# Shaping a helical minibinder for a bacterial oxidase family protein

The target, a bacterial pyridoxamine 5'-phosphate oxidase family protein: MNQKEIMQKIDYVIENSEVGILTTVDTEGNPHTRWMTPTTLERRHGFLYCVTSTKFNKISHIKHNPIVEWMVQTKALDEVVTIQGKMNIVDAPTIKSELLEKIADRLQVFWKLNDDISTLIVLETIIQEVTFFLPMTGKKETVVFA

The starting minibinder, 84 residues long: SNIDFSKLTEAEKEEIADRLIQIARLVVEVLAGAPLEDQIYQRRRMLKIVRRFARGSGSKKLRKEERAHKRVVRRVVRKYRAQQ

Modelled complex:
Amino acid sequence: MNQKEIMQKIDYVIENSEVGILTTVDTEGNPHTRWMTPTTLERRHGFLYCVTSTKFNKISHIKHNPIVEWMVQTKALDEVVTIQGKMNIVDAPTIKSELLEKIADRLQVFWKLNDDISTLIVLETIIQEVTFFLPMTGKKETVVFA
Amino acid sequence: SNIDFSKLTEAEKEEIADRLIQIARLVVEVLAGAPLEDQIYQRRRMLKIVRRFARGSGSKKLRKEERAHKRVVRRVVRKYRAQQ
Repeated sequence: MNQKEIMQKIDYVIENSEVGILTTVDTEGNPHTRWMTPTTLERRHGFLYCVTSTKFNKISHIKHNPIVEWMVQTKALDEVVTIQGKMNIVDAPTIKSELLEKIADRLQVFWKLNDDISTLIVLETIIQEVTFFLPMTGKKETVVFA
Repeated sequence: SNIDFSKLTEAEKEEIADRLIQIARLVVEVLAGAPLEDQIYQRRRMLKIVRRFARGSGSKKLRKEERAHKRVVRRVVRKYRAQQ
């Protein structure tokens, strides 16, 4: 599977998921994991995006150590992607607008965001490596983005 | 987007309308300082979403927001053309 094909697979798994799982590393090297809703943007290949509020308490962890890992799975739990990359905070109006557009177009994602989107923070993950996993067969494939 | 409005209650339609209006108005604020050409492109895309939801839900609120958003798009287009 090449980079274009794995990005299409990521998009499919996200579209068919309830929630993603994000792991960050604190300033002491300890991992922290929580539910978050990731998405892709049509014209921004090699990136994963999510929105959160200014109350996201892991901003300092990301600034200290930007290495993160995502896991996303279909509702049926039959396809899983694990994504490793570097996360940063994005303050670009056009990216914010693209994300708000996608949130508006997808009812399910809209219902799971916090109620106060006026304090919106955009988190961008620069994808470094993706592992695709089929639990029912044990098939696993890894694609490096470098 | 594959929303089936026929399966939504009136309360659910109302909540969707309120949240979409909130998002549409935030897009207006977020894009205010962006280059006019980017504003035109992205505001037209949001207008298309508001219009689709207004028509699918039958919401008067969303039809009002659609009209307001159209006016914003027209104003930005006029401003862009005046600068050319």

The site follows a helical stretch of the target from Pro93 to Gln108 and the loop beyond it. Target Leu100, Ala104, Leu107 and Ile117 offer a nonpolar surface, which binder helix 1 covers. Beside it lie the acidic target residues Glu98, Glu101, Asp105 and Asp115, initially met by binder Gln42, Arg45, Arg52 and Arg19, respectively.

All structures and binding effects here are computed, not measured. Each mutant is made from, and compared with, the best binder so far, called the parent sequence.

## The central patch and its acidic borders

Where does I3R+I49Y stand relative to the parent sequence in binding the target? It is predicted to fall far behind. Binder Ile3 rests on target Leu107, and binder Ile49 on target Glu101 and Ala104, but the mutant has no reliable bound arrangement. Tyrosine may be too bulky at 49, though the new charge at 3 could also be responsible.

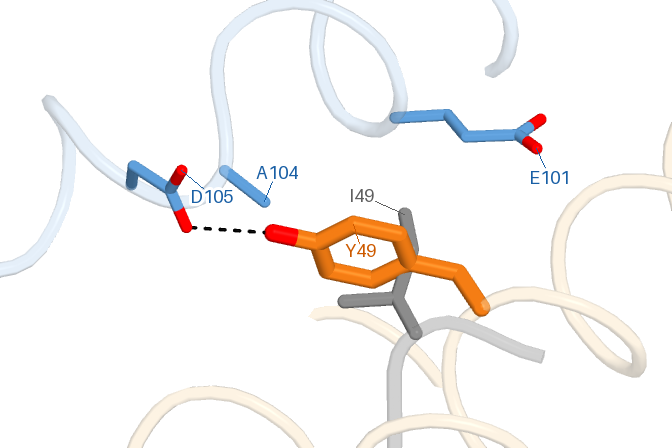
I49Y near target Glu101, Ala104 and Asp105, with the old side chain gray, the new one orange and target residues blue. Each close-up shows one of several predicted models, with close polar atoms joined by dashes; the text follows the consensus of the predictions, so the two can differ.

Does E12Q+L20I+V27R+F53W gain or lose affinity? It loses predicted affinity, despite new contacts. Binder Arg27 keeps valine's contact with target Leu100 and adds bonds to target Ser97 and Glu101. Binder Ile20 and Trp53 engage target Ala104 and Leu107 more closely than their predecessors, while position 12 stays free. However, binder Val30 leaves target Lys96, and binder Asp38 leaves target Thr94. Fitting arginine into a nonpolar patch may cost more than its bonds repay.

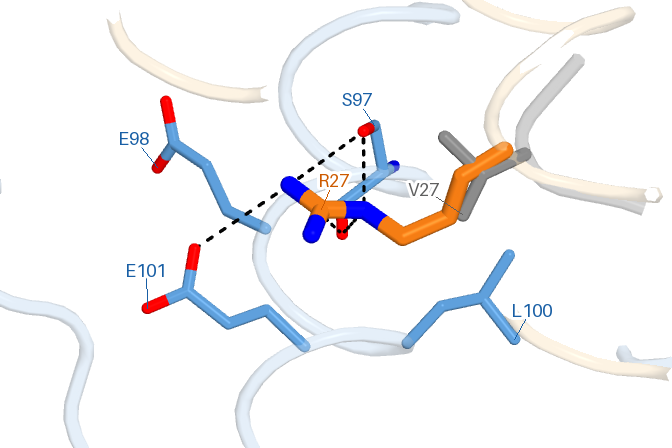
V27R with target Ser97, Glu98, Leu100 and Glu101.

Where does R19I+L20I+L31Y+R45E land relative to the parent sequence? Far below it in the prediction, with no convincing complex. The changes remove salt bridges to target Asp115 and Glu101 and enlarge the side chain against target Ser97. Glutamate at 45 would also face target Glu101, so repulsion is a plausible contributor.

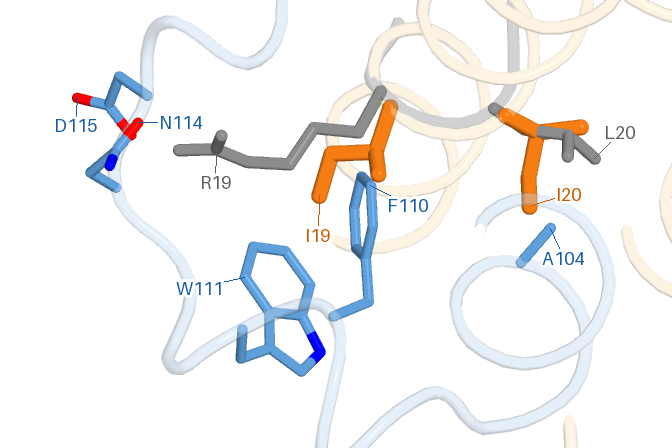
R19I+L20I overlaid on the parent pose, near target Ala104, Trp111 and Asp115.

How does R19Q+L20R compare with the parent sequence? It trails far behind in predicted binding, and its placement is uncertain. Glutamine cannot keep the salt bridge from binder Arg19 to target Asp115. Moving the charge to position 20, where leucine grazes target Ala104, probably puts it in unsuitably nonpolar surroundings.

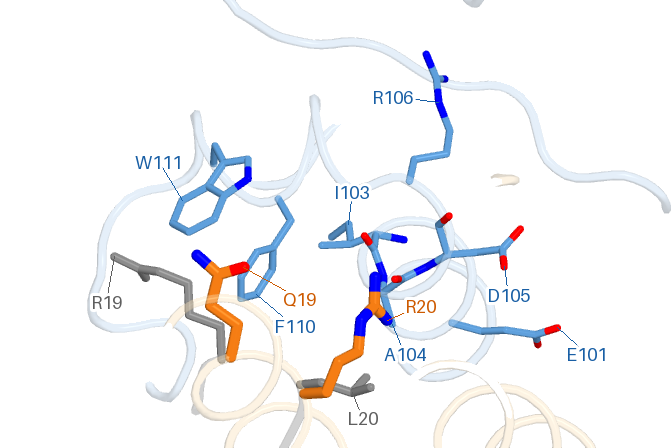
R19Q+L20R overlaid on the parent pose, near target Ile103, Ala104 and Trp111.

Is affinity gained or lost with P35S+F53Y? A gain is predicted, and this mutant becomes the parent sequence. Binder Phe53 only brushes target Ala104 and Asp105, whereas tyrosine hydrogen-bonds to the backbone of target Ala104 and lies against target Leu107. Binder Met46 also reaches target Ala104. Position 35 has no lasting contact either way, so the added hydroxyl at 53 is the likelier cause, though it is not tested alone.

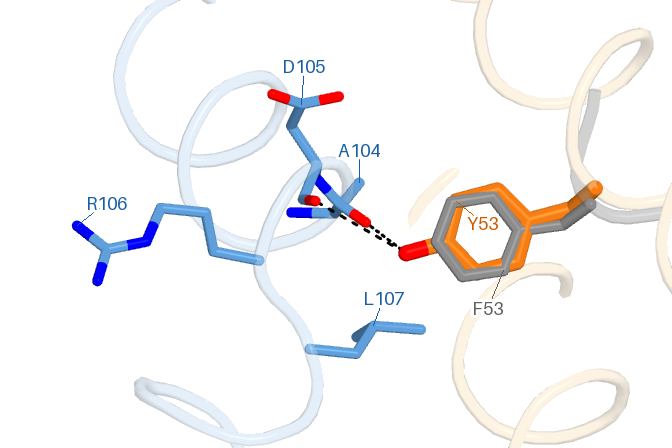
F53Y with target Ala104, Asp105 and Leu107.

## Helix 1 and the flanks of the site

Where does R19Q+L26I+A34S+H69L land against the new parent sequence? It is modelled far below, without a settled binding mode. In this parent, binder Arg19 leans on target Trp111, and binder Leu26 on target Leu100 and Ile117. Position 34 is marginal and 69 has no steady contact, which suggests that disturbed packing along helix 1 is the problem.

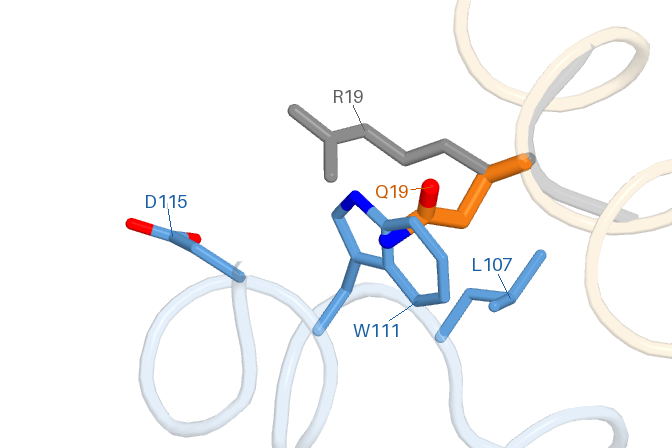
R19Q overlaid on the parent pose, near target Leu107, Trp111 and Asp115.

Where does S1V+Q22Y+A34L+D38F stand in binding the target? Far behind the parent sequence, by prediction, and it cannot be placed reliably. Binder Ala34 and Asp38 sit by target Thr94, binder Gln22 meets target Ile117, and binder Ser1 skims target Asp105. Larger side chains may crowd these edges, but no single change can be blamed.

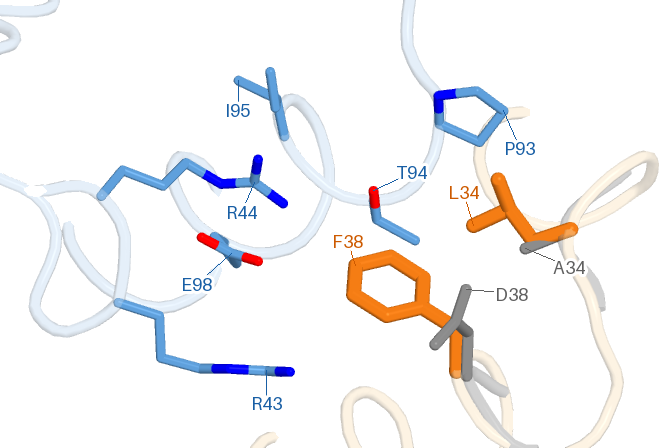
A34L+D38F overlaid on the parent pose, near target Arg43, Pro93 and Thr94.

Does L20V+I49M gain or lose affinity? It suffers a large predicted loss, leaving no dependable complex. Valine shortens a side chain that only just reaches target Ala104 and Leu107, and flexible methionine replaces the isoleucine against target Glu101 and Ala104. Both remain nonpolar, and the contacts do not explain so large an effect.

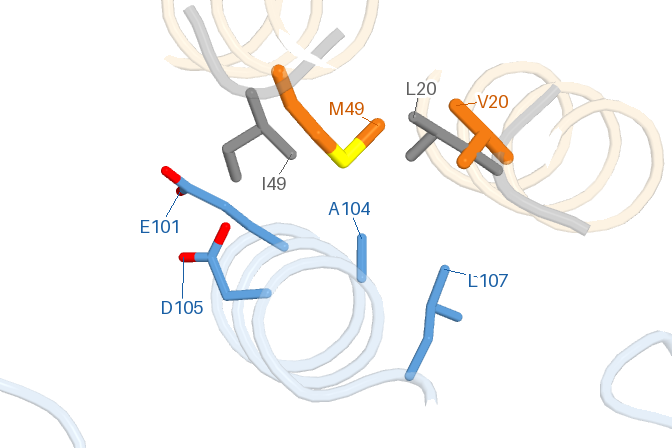
L20V+I49M with target Glu101, Ala104, Asp105 and Leu107.

Where does S1L+L20I+I23V+R45I land? Its computed binding is far below that of the parent sequence, with no clear docking position. Binder Ile23 nestles among target Leu100, Ala104 and Ile117, a space valine may underfill. Isoleucine at 45 also forfeits arginine's salt bridges to target Glu42 and Glu101. Either loss could matter.

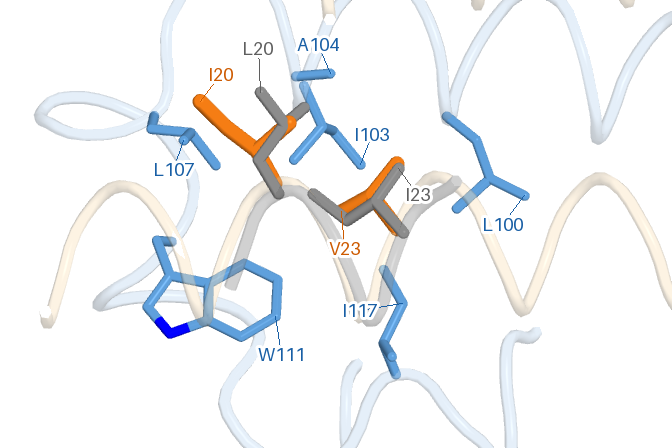
L20I+I23V overlaid on the parent pose, near target Leu100, Ala104, Leu107 and Ile117.

Is Q22L+V30M ahead of or behind the parent sequence? It is predicted to be behind. Position 22 still touches target Ile117, and methionine at 30 extends valine's contact with target Lys96 to target Pro93, Ser97 and Leu100. Helix 2 gains polar links to target Glu42 and Arg43, but gives up a hydrogen bond to target Glu98 and some packing on target Thr94 and Glu101. The larger methionine may nudge that helix out of place.

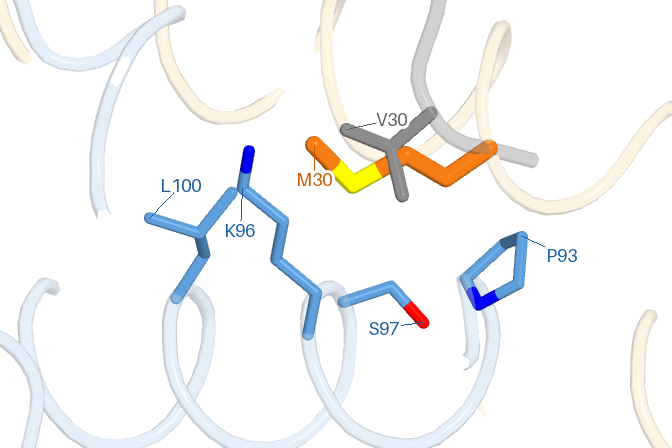
V30M with target Pro93, Lys96, Ser97 and Leu100.

What happens to affinity with L8N+R19Y+L31I+R52Y? It is expected to drop sharply, and no trustworthy complex emerges. Binder Arg52 can no longer pair with target Asp105, and the side chains against target Trp111 and Ser97 change shape. Removing two positive charges probably suits this acidic site poorly.

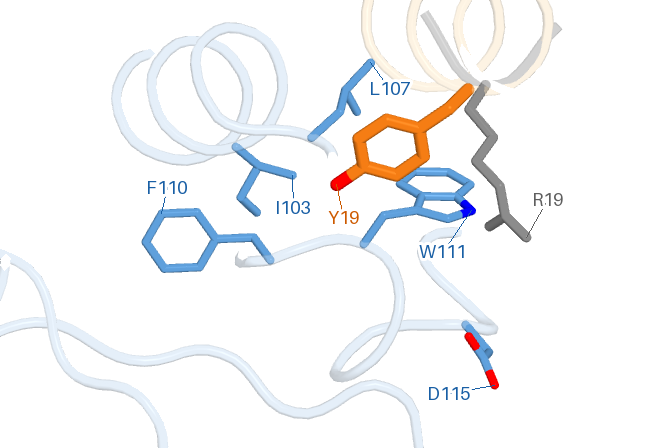
R19Y overlaid on the parent pose, near target Leu107, Trp111 and Asp115.

## Helix 2 and the acidic ridge

Where does Q42Y+I49L land relative to the parent sequence? Above it in predicted binding, so both changes are carried forward. Tyrosine keeps glutamine's hydrogen bond to target Glu98 and lays its ring over target Thr94, Ser97 and Glu98. Leucine at 49 stays on target Glu101 and trades target Ala104 for Asp105. Adding packing while keeping a polar bond plausibly helps, although the two changes are not separated.

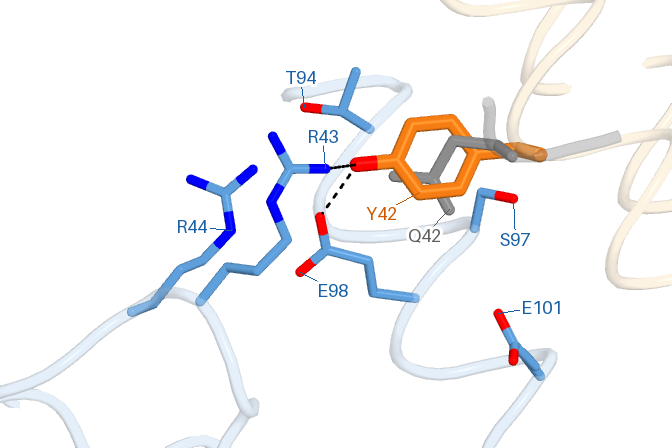
Q42Y with target Thr94, Ser97 and Glu98.

Where does R52M+Y53S stand against this new parent sequence? The prediction puts it far behind, with its binding mode unresolved. Methionine cannot form arginine's salt bridge to target Asp105. Serine retains a hydroxyl but is probably too short to reach the backbone of target Ala104 or cover target Leu107 as tyrosine does.

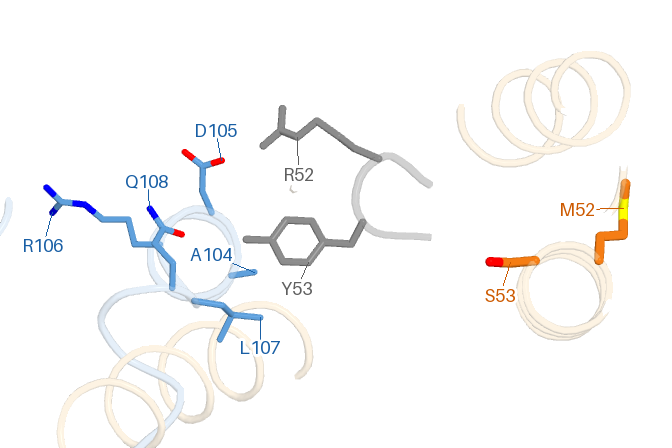
R52M+Y53S overlaid on the parent pose, near target Ala104, Asp105 and Leu107.

Does E14D+Y41A+R43L+K79E gain or lose affinity? It gains predicted affinity and becomes the parent sequence. Binder Tyr41 grazes target Arg43 beforehand, and none of the four new residues holds a steady contact. Elsewhere, binder Ile23 reaches target Leu107 and binder Ala34 meets target Pro93, while binder Leu49 leaves target Glu101. The helices may settle differently, but direct contacts do not explain the gain.

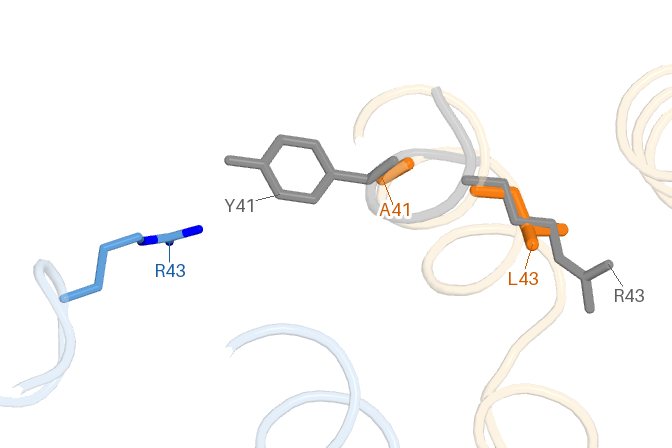
Binder changes Y41A+R43L with the target's Arg43.

Where does I3F+R45W+L49Y+R52A land? Far below the parent sequence in modelled binding, with no well-defined complex. Tryptophan removes the salt bridge from binder Arg45 to target Glu101, and alanine removes a charge near target Asp105. Aromatic rings also replace binder Ile3, on target Gln108, and binder Leu49, on target Ala104 and Asp105. Lost charge and crowding may both contribute.

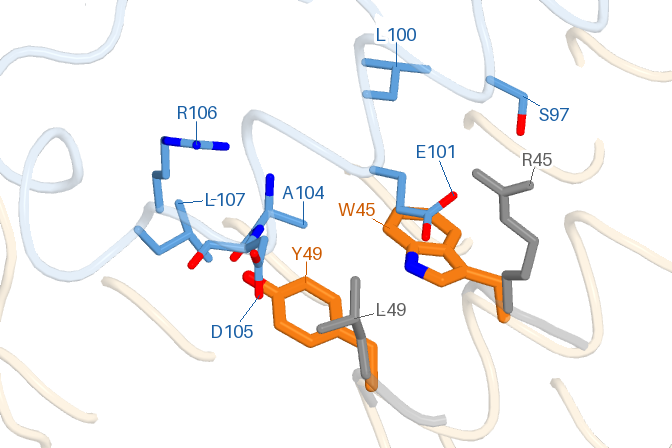
R45W+L49Y overlaid on the parent pose, near target Glu101, Ala104 and Asp105.

How does E15R+R19L+Y42W+L49R compare in binding the target? It is computed to lie far behind the parent sequence and finds no reliable seat. Binder Glu15 touches target Trp111, and binder Arg19 touches target Leu107 and Asn114, so that end of the interface is altered. Tryptophan may not reproduce tyrosine's bond to target Glu98, and arginine may fit poorly against target Ala104 despite the acids nearby.

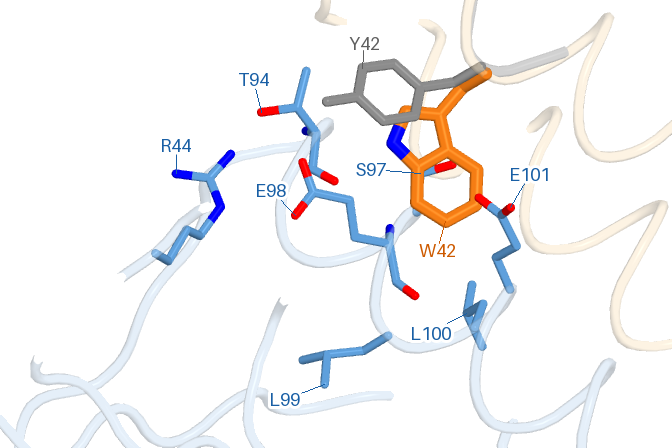
Y42W overlaid on the parent pose, near target Thr94, Ser97 and Glu98.

Is affinity gained or lost with Q22D+R45Y? Much is predicted to be lost, and the bound arrangement becomes uncertain. Aspartate puts a charge where glutamine rests on nonpolar target Ile117, and tyrosine gives up the salt bridge to target Glu101. Both make the binder more negative, which probably works against it here.

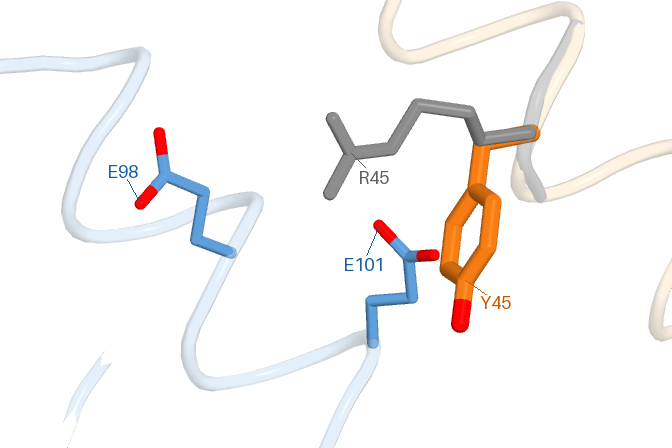
R45Y overlaid on the parent pose, near target Glu98 and Glu101.

## The whole interface

The best design carries E14D+P35S+Y41A+Q42Y+R43L+I49L+F53Y+K79E and is predicted to bind far better than the start, with a confidently modelled interface.

Its sequence: SNIDFSKLTEAEKDEIADRLIQIARLVVEVLAGASLEDQIAYLRRMLKLVRRYARGSGSKKLRKEERAHKRVVRRVVREYRAQQ

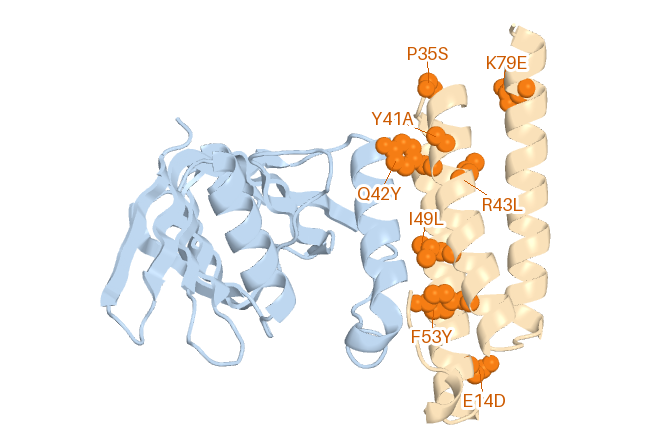
The final complex, with the target pale blue, the binder pale orange and side chains that differ from the start as orange spheres.

The predictions favor an aliphatic stripe on helix 1, with binder Leu20, Ile23, Leu26, Val27 and Val30 covering the patch around target Leu100, Ala104, Leu107 and Ile117. On helix 2 they favor tyrosines that both pack and hydrogen-bond: binder Tyr42 at target Glu98, and binder Tyr53 at the backbone of target Ala104. Between them, binder Arg45 pairs with target Glu101, and leucine or isoleucine suits position 49.

Every mutant that replaces binder Arg19, Arg45 or Arg52 is predicted to bind far worse, so these arginines are best kept, even though Arg52 ends with little direct contact. The predictions also discourage charges in the aliphatic stripe, added acids facing the site, and tyrosine, methionine or arginine at 49. Because every mutant combines changes, each of these preferences remains an inference.